# Tuning a minibinder interface against UPF0102 protein LEUCIP111803_00473

A surface that mixes hydrophobic side chains, charges and exposed backbone poses a chemical problem: burying its nonpolar parts is favorable, but stripping water from its polar parts has a cost. The site on UPF0102 protein LEUCIP111803_00473 was such a surface, built from loops, strands and a short stretch of helix. Its partner was a helical minibinder of 67 residues.

Target sequence: MNRTASPDRAPDPHRIDSARRQGPGHNRALGARGEALAAEYLEGIGYHLLARNWRSGRAGELDLIARDGDEIVAIEVKTRSGLQAGHPLEAITLAKARRLRRLLLDWAHAHHERGAALRIDAIGILLRPDRAPDIHHLQGIS

Starting binder sequence: MSEKEREREKGKRYFELMYKAFRKFVKEQGASDEEFNKKFTKFLKRYAKDDEDLLELFLELLEKKKQ

In silico complex, binder last:
Amino acid sequence: MNRTASPDRAPDPHRIDSARRQGPGHNRALGARGEALAAEYLEGIGYHLLARNWRSGRAGELDLIARDGDEIVAIEVKTRSGLQAGHPLEAITLAKARRLRRLLLDWAHAHHERGAALRIDAIGILLRPDRAPDIHHLQGIS
Amino acid sequence: MSEKEREREKGKRYFELMYKAFRKFVKEQGASDEEFNKKFTKFLKRYAKDDEDLLELFLELLEKKKQ
């Protein structure tokens, strides 16, 4: 059997990305839904939210900032949809973790929280069709 | 404790946290131990790409887990 369409299975410079990219509005909505789920989860376990999507100028952004007892915590939220094999949080690198901690130090300085114990948490959220969201909370990744 | 020792202990703590979480997640999807070790090694190498000391520690710790 001879199929003439085989070459277009490989990347083709004249084709727009054939992996259907969900548009920017979908990705933003997915992230916003993930952050909302994370916020509800955190409040449910006793965290007190202090900020959402806080920007340190052009240095970066923290997804969620909360107090957990005596600690000020920045929470990085990663949300994935569909059937994926990897852990939602596997995209976090050492460089990212260090940047998050630097940003949290900036927040603490700007909000008169010098000397507070600082912590970085991560929350991975997997949204799948026909299932409740999977929420994975790793406390103190840094 | 020196700064170097403190950083090493932080690395060990991070390794244990991610090992436990990653292993549970991947094994729940039916992965073999071999598949888990391959995926987790890839993750560790990517995470610590720019820190040779940390990567060496991670791989040492992973070998201990295989025993």

All structures and outcomes here were computed from predicted interfaces, not measured. Each round altered the baseline, meaning the best design so far, and was compared with it.

Round 1. L17Q+A21H changed helix 1 of the binder, where L17 had only grazed target L138, Q139 and G140, and A21 had scarcely reached target H87 and L138. Predicted affinity was much higher, and this became the baseline. Both new side chains packed against target L138, while Q17 hydrogen-bonded to the backbone of target Q139 and H21 to target H136. Turning loose contacts into polar pairings probably helped, though neither change was tested alone.

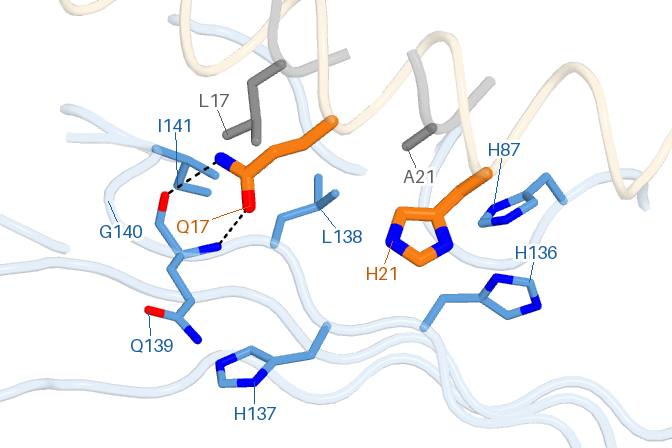
L17Q+A21H near target H87 and H136 to I141, with old side chains gray, new ones orange and target residues blue. Each close-up shows one of several predicted models, with close polar atoms joined by dashes; a bond that most other predictions lack is treated as absent in the text.

Round 2. In F25H+Y47W, binder F25 had rested against target L83, G86, H87 and L126. Binder Y47, in helix 2, had lain along target I92, T93 and L94, sharing a backbone-to-backbone hydrogen bond with L94. The modelled interface deteriorated sharply. H25 retained only target H87, and W47 reached target I141 but lost the backbone bond. Either reduced packing or a poorly accommodated indole could have been responsible.

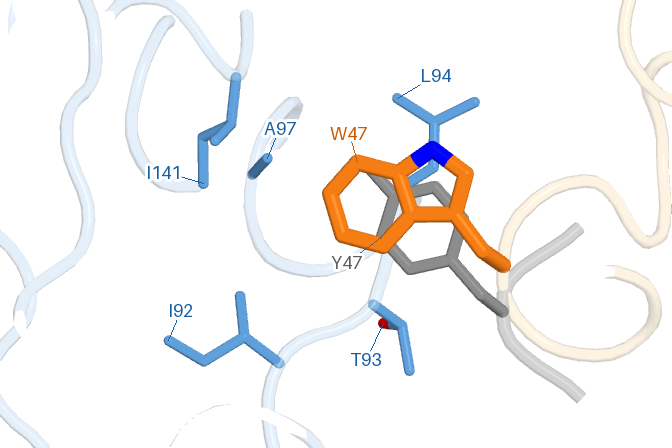
Y47W beside target I92, T93, L94 and I141.

Round 3. Y47M put a flexible chain in place of the binder ring that covered target I92, T93 and L94. The change was predicted to be strongly deleterious. M47 touched only target T93, and the backbone bond disappeared. Hydrophobicity alone seemed insufficient, perhaps because a flat ring helped hold the two backbones in register.

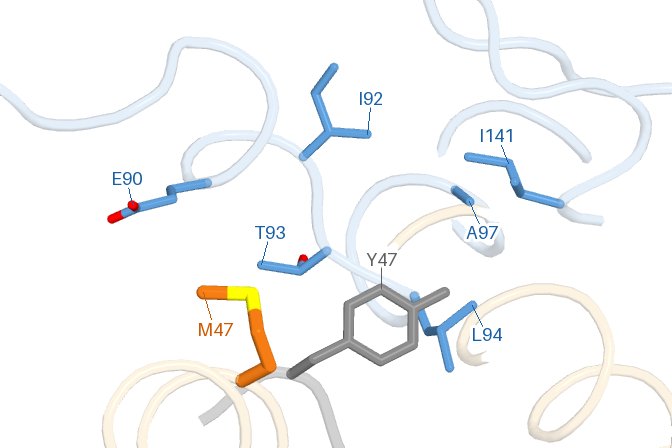
Y47M among target E90, I92, T93 and L94.

Round 4. F25Y+Y47F added a hydroxyl to the binder ring facing target L83, G86, H87 and L126, and removed one from the ring along target I92 to L94. Predicted affinity was much lower. Y25 hydrogen-bonded to the backbone of target G86 but left L83, while F47 kept the tyrosine's contacts. These modest shifts did not explain so large a drop.

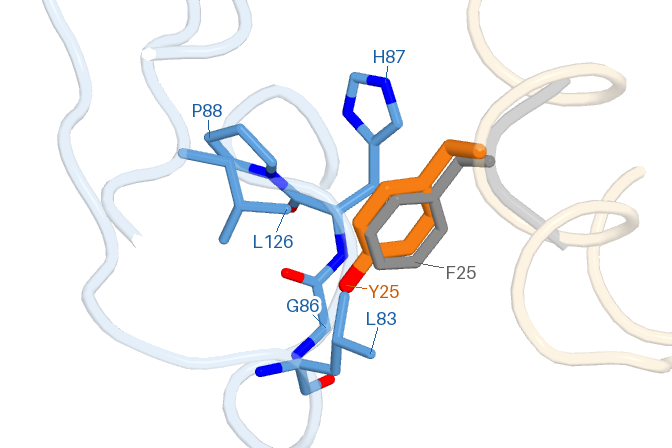
F25Y with target L83, G86, H87, P88 and L126.

Round 5. F25V+F43Y replaced two binder phenylalanines, F25 on the target patch around H87 and F43 against target E90. The variant was expected to be a weaker binder. Y43 still met target E90, but V25 lost target G86 and L126. Poorer coverage by the small valine was a plausible cause, and new salt bridges from binder E28 to target R128 and R131 evidently did not compensate.

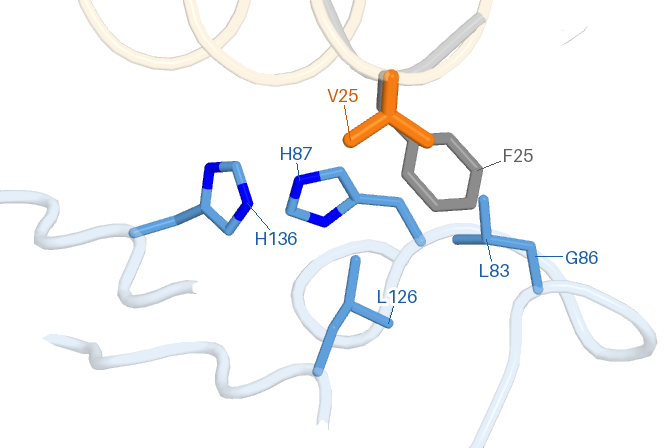
F25V with target L83, G86, H87 and L126.

Round 6. R46K+Y47F altered neighbors in helix 2, where binder R46 had hydrogen-bonded to the backbone of target E90 and Y47 had lined target I92 to L94. The predicted effect was strongly negative. F47 preserved the ring's contacts, whereas K46 merely brushed target E90 and T93. Lysine kept the charge but apparently lacked arginine's hydrogen-bonding reach, although its share of the loss was not isolated.

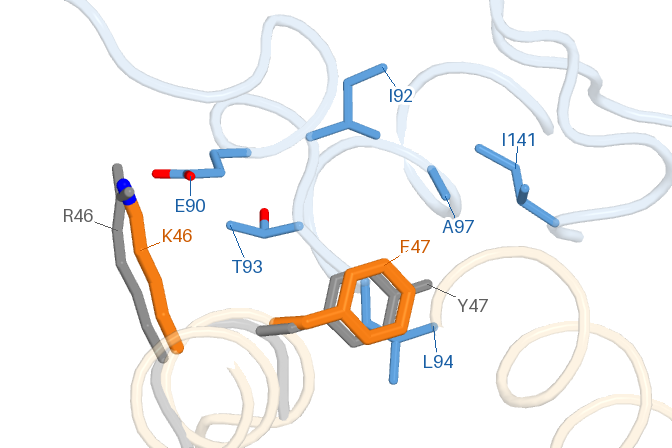
R46K+Y47F near target E90, I92, T93 and L94.

Round 7. Q17Y replaced the binder glutamine that leaned on target L138 and bonded to the Q139 backbone. The modelled interface deteriorated greatly. Y17 stayed on target L138 but bonded to the H137 backbone instead, and binder H21 lost both its bond to target H136 and its packing against L138. The bulky ring may have disturbed its neighbor one helical turn away.

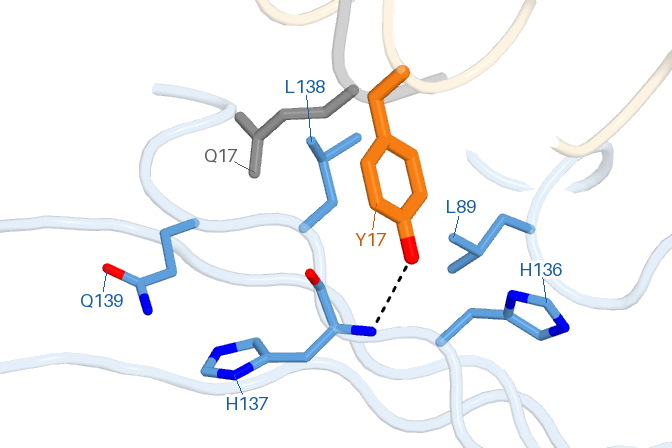
Q17Y beside target L89 and H136 to Q139.

Round 8. M18Q+F25Q introduced amides where binder M18 had contacted target H87 and L89, and F25 had covered target L83, G86, H87 and L126. The pair was predicted to be highly deleterious. No reliable bound arrangement emerged, so new contacts could not be assigned. Making both positions polar probably removed too much hydrophobic surface from helix 1.

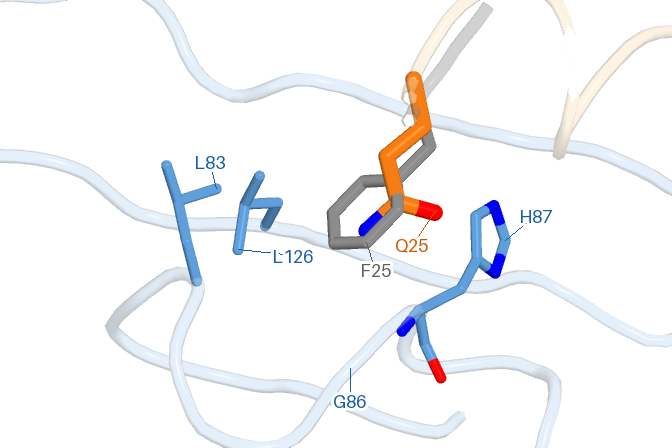
F25Q overlaid on the baseline's pose, near target L83, G86, H87 and L126.

Round 9. L54P changed a leucine in binder helix 3 that touched target L94. Predicted affinity was far lower, and the complex could not be modelled with confidence. Proline lacks a backbone NH and restricts backbone angles, so it may have distorted the helix as well as removing a hydrophobic contact.

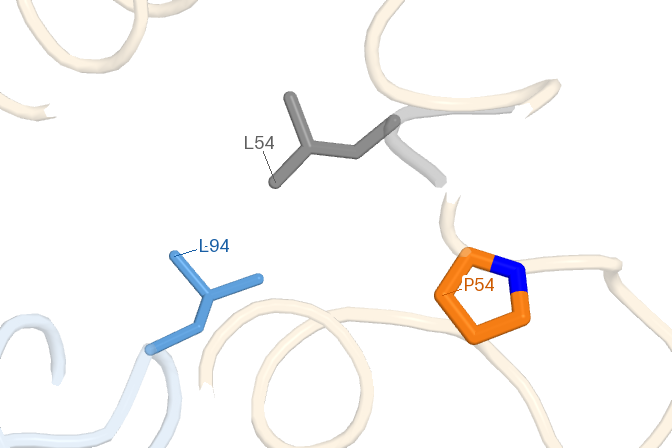
L54P overlaid on the baseline's pose, beside target L94.

Round 10. Y47A left a methyl group where the binder tyrosine had spanned target I92, T93 and L94. This design was expected to be a much weaker binder. A47 made no lasting contact, and binder D51 lost its packing against target L94. Binder Y14 picked up contacts with target I92 and L94, and binder E7 paired with target R98, but these apparently could not replace the ring.

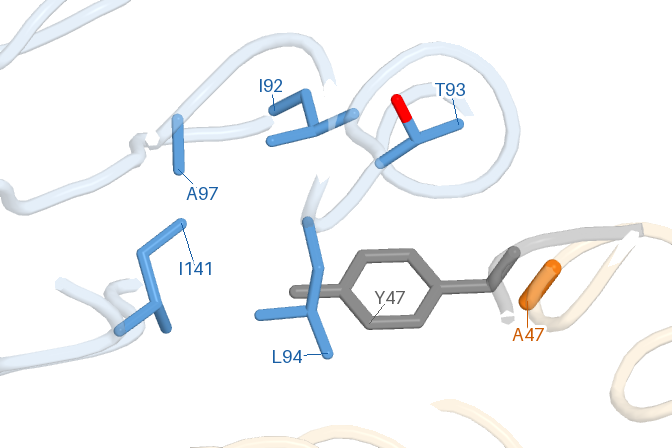
Y47A facing target I92, T93, L94 and I141.

Round 11. Y47F, now alone, removed just the hydroxyl from the binder residue lying along target I92 to L94. The predicted effect was large and negative. F47 kept the packing and backbone bond, and only binder L54's contact with target L94 vanished. The hydroxyl therefore seemed important in a way these contacts did not explain, and its removal might have accounted for much of rounds 4 and 6.

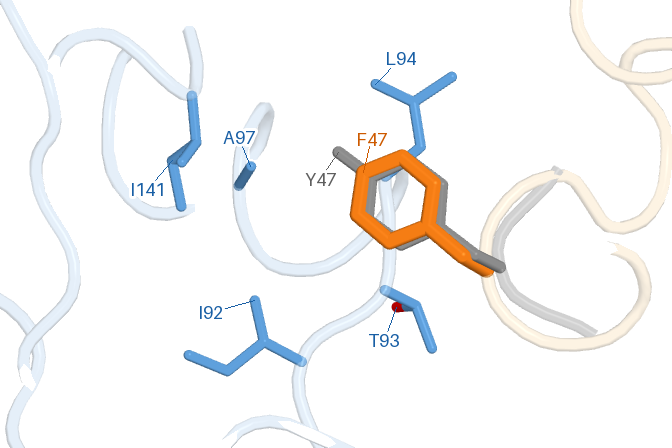
Y47F with target I92, T93, L94, A97 and I141.

Round 12. R13K exchanged one positive side chain for another at a binder position that only skimmed target G140. The change was predicted to be neutral and was not kept. K13 made similarly faint contact with target Q139 and G140, suggesting that neither residue contributed much in this setting.

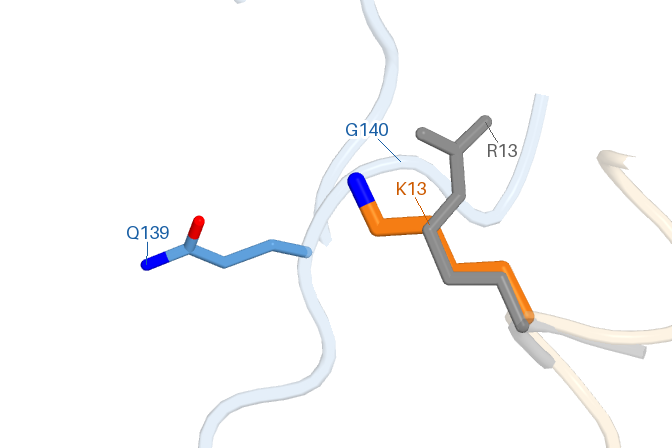
R13K near target Q139 and G140.

Round 13. Q17I+H21N replaced two binder residues that rested on target L138, with Q17 bonded to the target's Q139 backbone and H21 to its H136. The modelled interface deteriorated markedly. Both new residues still met target L138, and N21 bonded to target H87, but the earlier hydrogen bonds were gone. Isoleucine's inability to form a side-chain hydrogen bond was one likely factor.

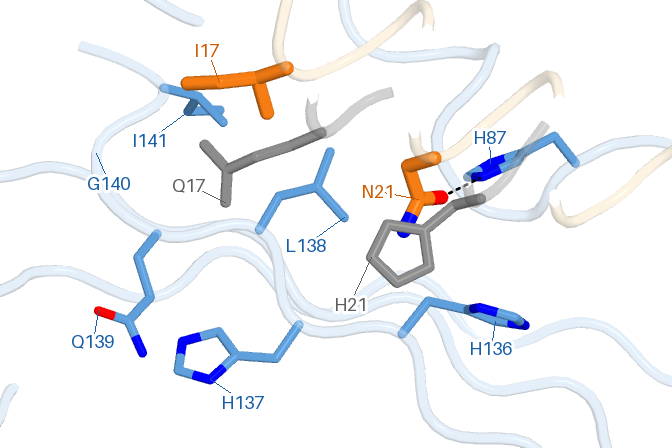
Q17I+H21N beside target H87, H136, L138 and Q139.

Round 14. F22Q placed an amide where a binder ring had pressed against target E90. Predicted affinity was lower. Q22 contacted target H87 and E90 and hydrogen-bonded to the latter, yet binder M18 lost target H87 and binder H21 lost target L138. The new bond probably did not repay the cost of desolvating the amide and loosening nearby packing.

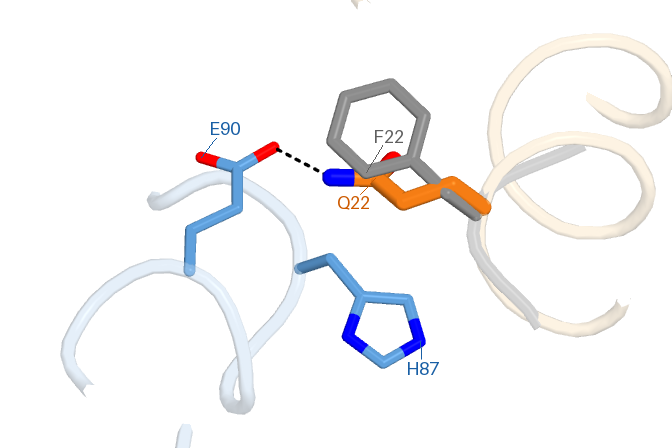
F22Q with target H87 and E90.

Round 15. Q17V substituted a short, branched side chain for the binder amide that met target L138 and the Q139 backbone. It was predicted to be severely deleterious. V17 retained the packing but not the hydrogen bond. Together with the leucine, tyrosine and isoleucine variants, this suggested that the position needed to bond specifically to the backbone of target Q139.

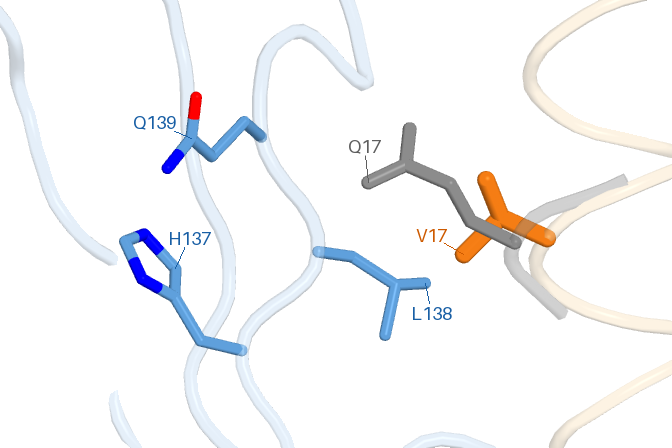
Q17V beside target H137, L138 and Q139.

Round 16. H21S shrank the binder residue that lay against target H136 and L138 and hydrogen-bonded to H136. The modelled interface improved, and the change joined the baseline. S21 bonded to both target H87 and H136, while binder M18 gained target L138 and binder F22 moved from target E90 to H87. A small hydroxyl seemed able to bridge the two histidines while leaving its neighbors room to settle.

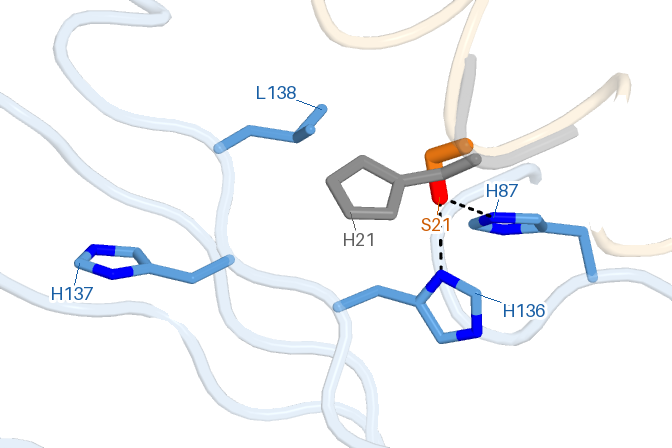
H21S among target H87, H136, H137 and L138.

Round 17. Y14L replaced a binder ring that sat against target L138 and I141. The change was predicted to be beneficial and was carried forward. L14 kept only target I141, but binder F43 gained target I92, and binder Y47 formed a hydrogen bond to the backbone of target I141. The smaller leucine may have made room for that bond, outweighing contacts lost by binder R13 and M18. This also suggested a role for the Y47 hydroxyl.

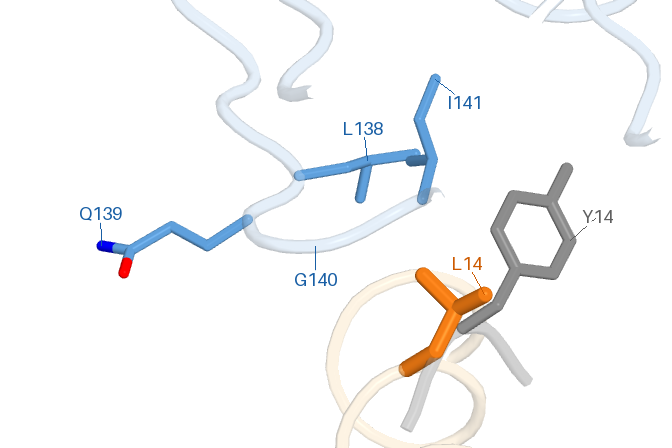
Y14L near target L138, Q139, G140 and I141.

Round 18. R46I+Y47D changed binder R46, which bonded to the target's E90 backbone and touched T93, and binder Y47, which covered target I92 to L94 and bonded to the L94 and I141 backbones. The variant was expected to be a far weaker binder. I46 had no stable partner, and D47 held only target L94, through packing and a bond to its backbone. Helix 2 had probably lost much of its grip.

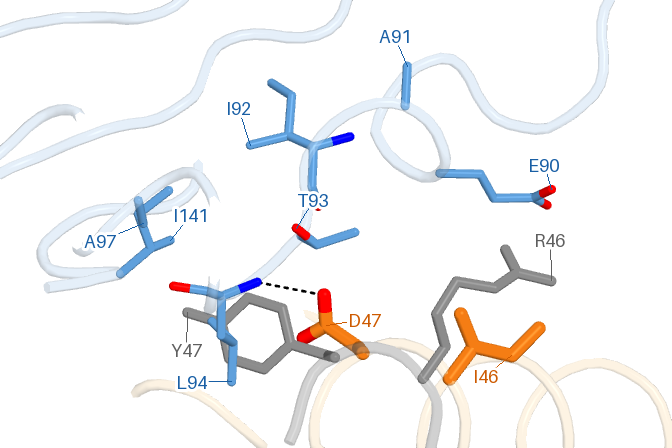
R46I+Y47D with target E90 to L94, A97 and I141.

The best design overall was the baseline from round 17, carrying Y14L+L17Q+A21S relative to the start. Its predicted affinity was much higher than the starting binder's, and its interface was modelled with confidence.

Final binder sequence: MSEKEREREKGKRLFEQMYKSFRKFVKEQGASDEEFNKKFTKFLKRYAKDDEDLLELFLELLEKKKQ

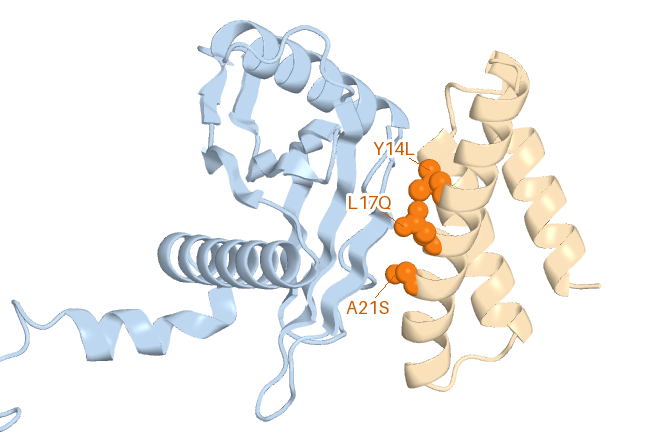
The final complex, with the target pale blue, the binder pale orange and side chains that differ from the start as orange spheres.

Against this target, the predictions favored hydrophobic packing interspersed with precisely placed hydrogen bonds. On binder helix 1, that meant glutamine at 17 for the backbone of target Q139, and a small polar serine at 21 between target H87 and H136. Around them, the preferred residues were leucine at 14 against target I141 and phenylalanines at 22 and 25 over the target loop from L83 to E90. Binder M18 covered target L138, though it was never changed alone.

On binder helix 2, the clearest preference was tyrosine at 47, with both ring and hydroxyl. Binder F43 and R46 supported it around target E90, although neither was tested singly, and binder D51 paired with target R98. Position 13 accepted either arginine or lysine. The predictions argued against replacing Y47 even conservatively, putting aliphatic or bulky aromatic residues at 17, trading the helix 1 phenylalanines for small or polar residues, and placing proline at 54.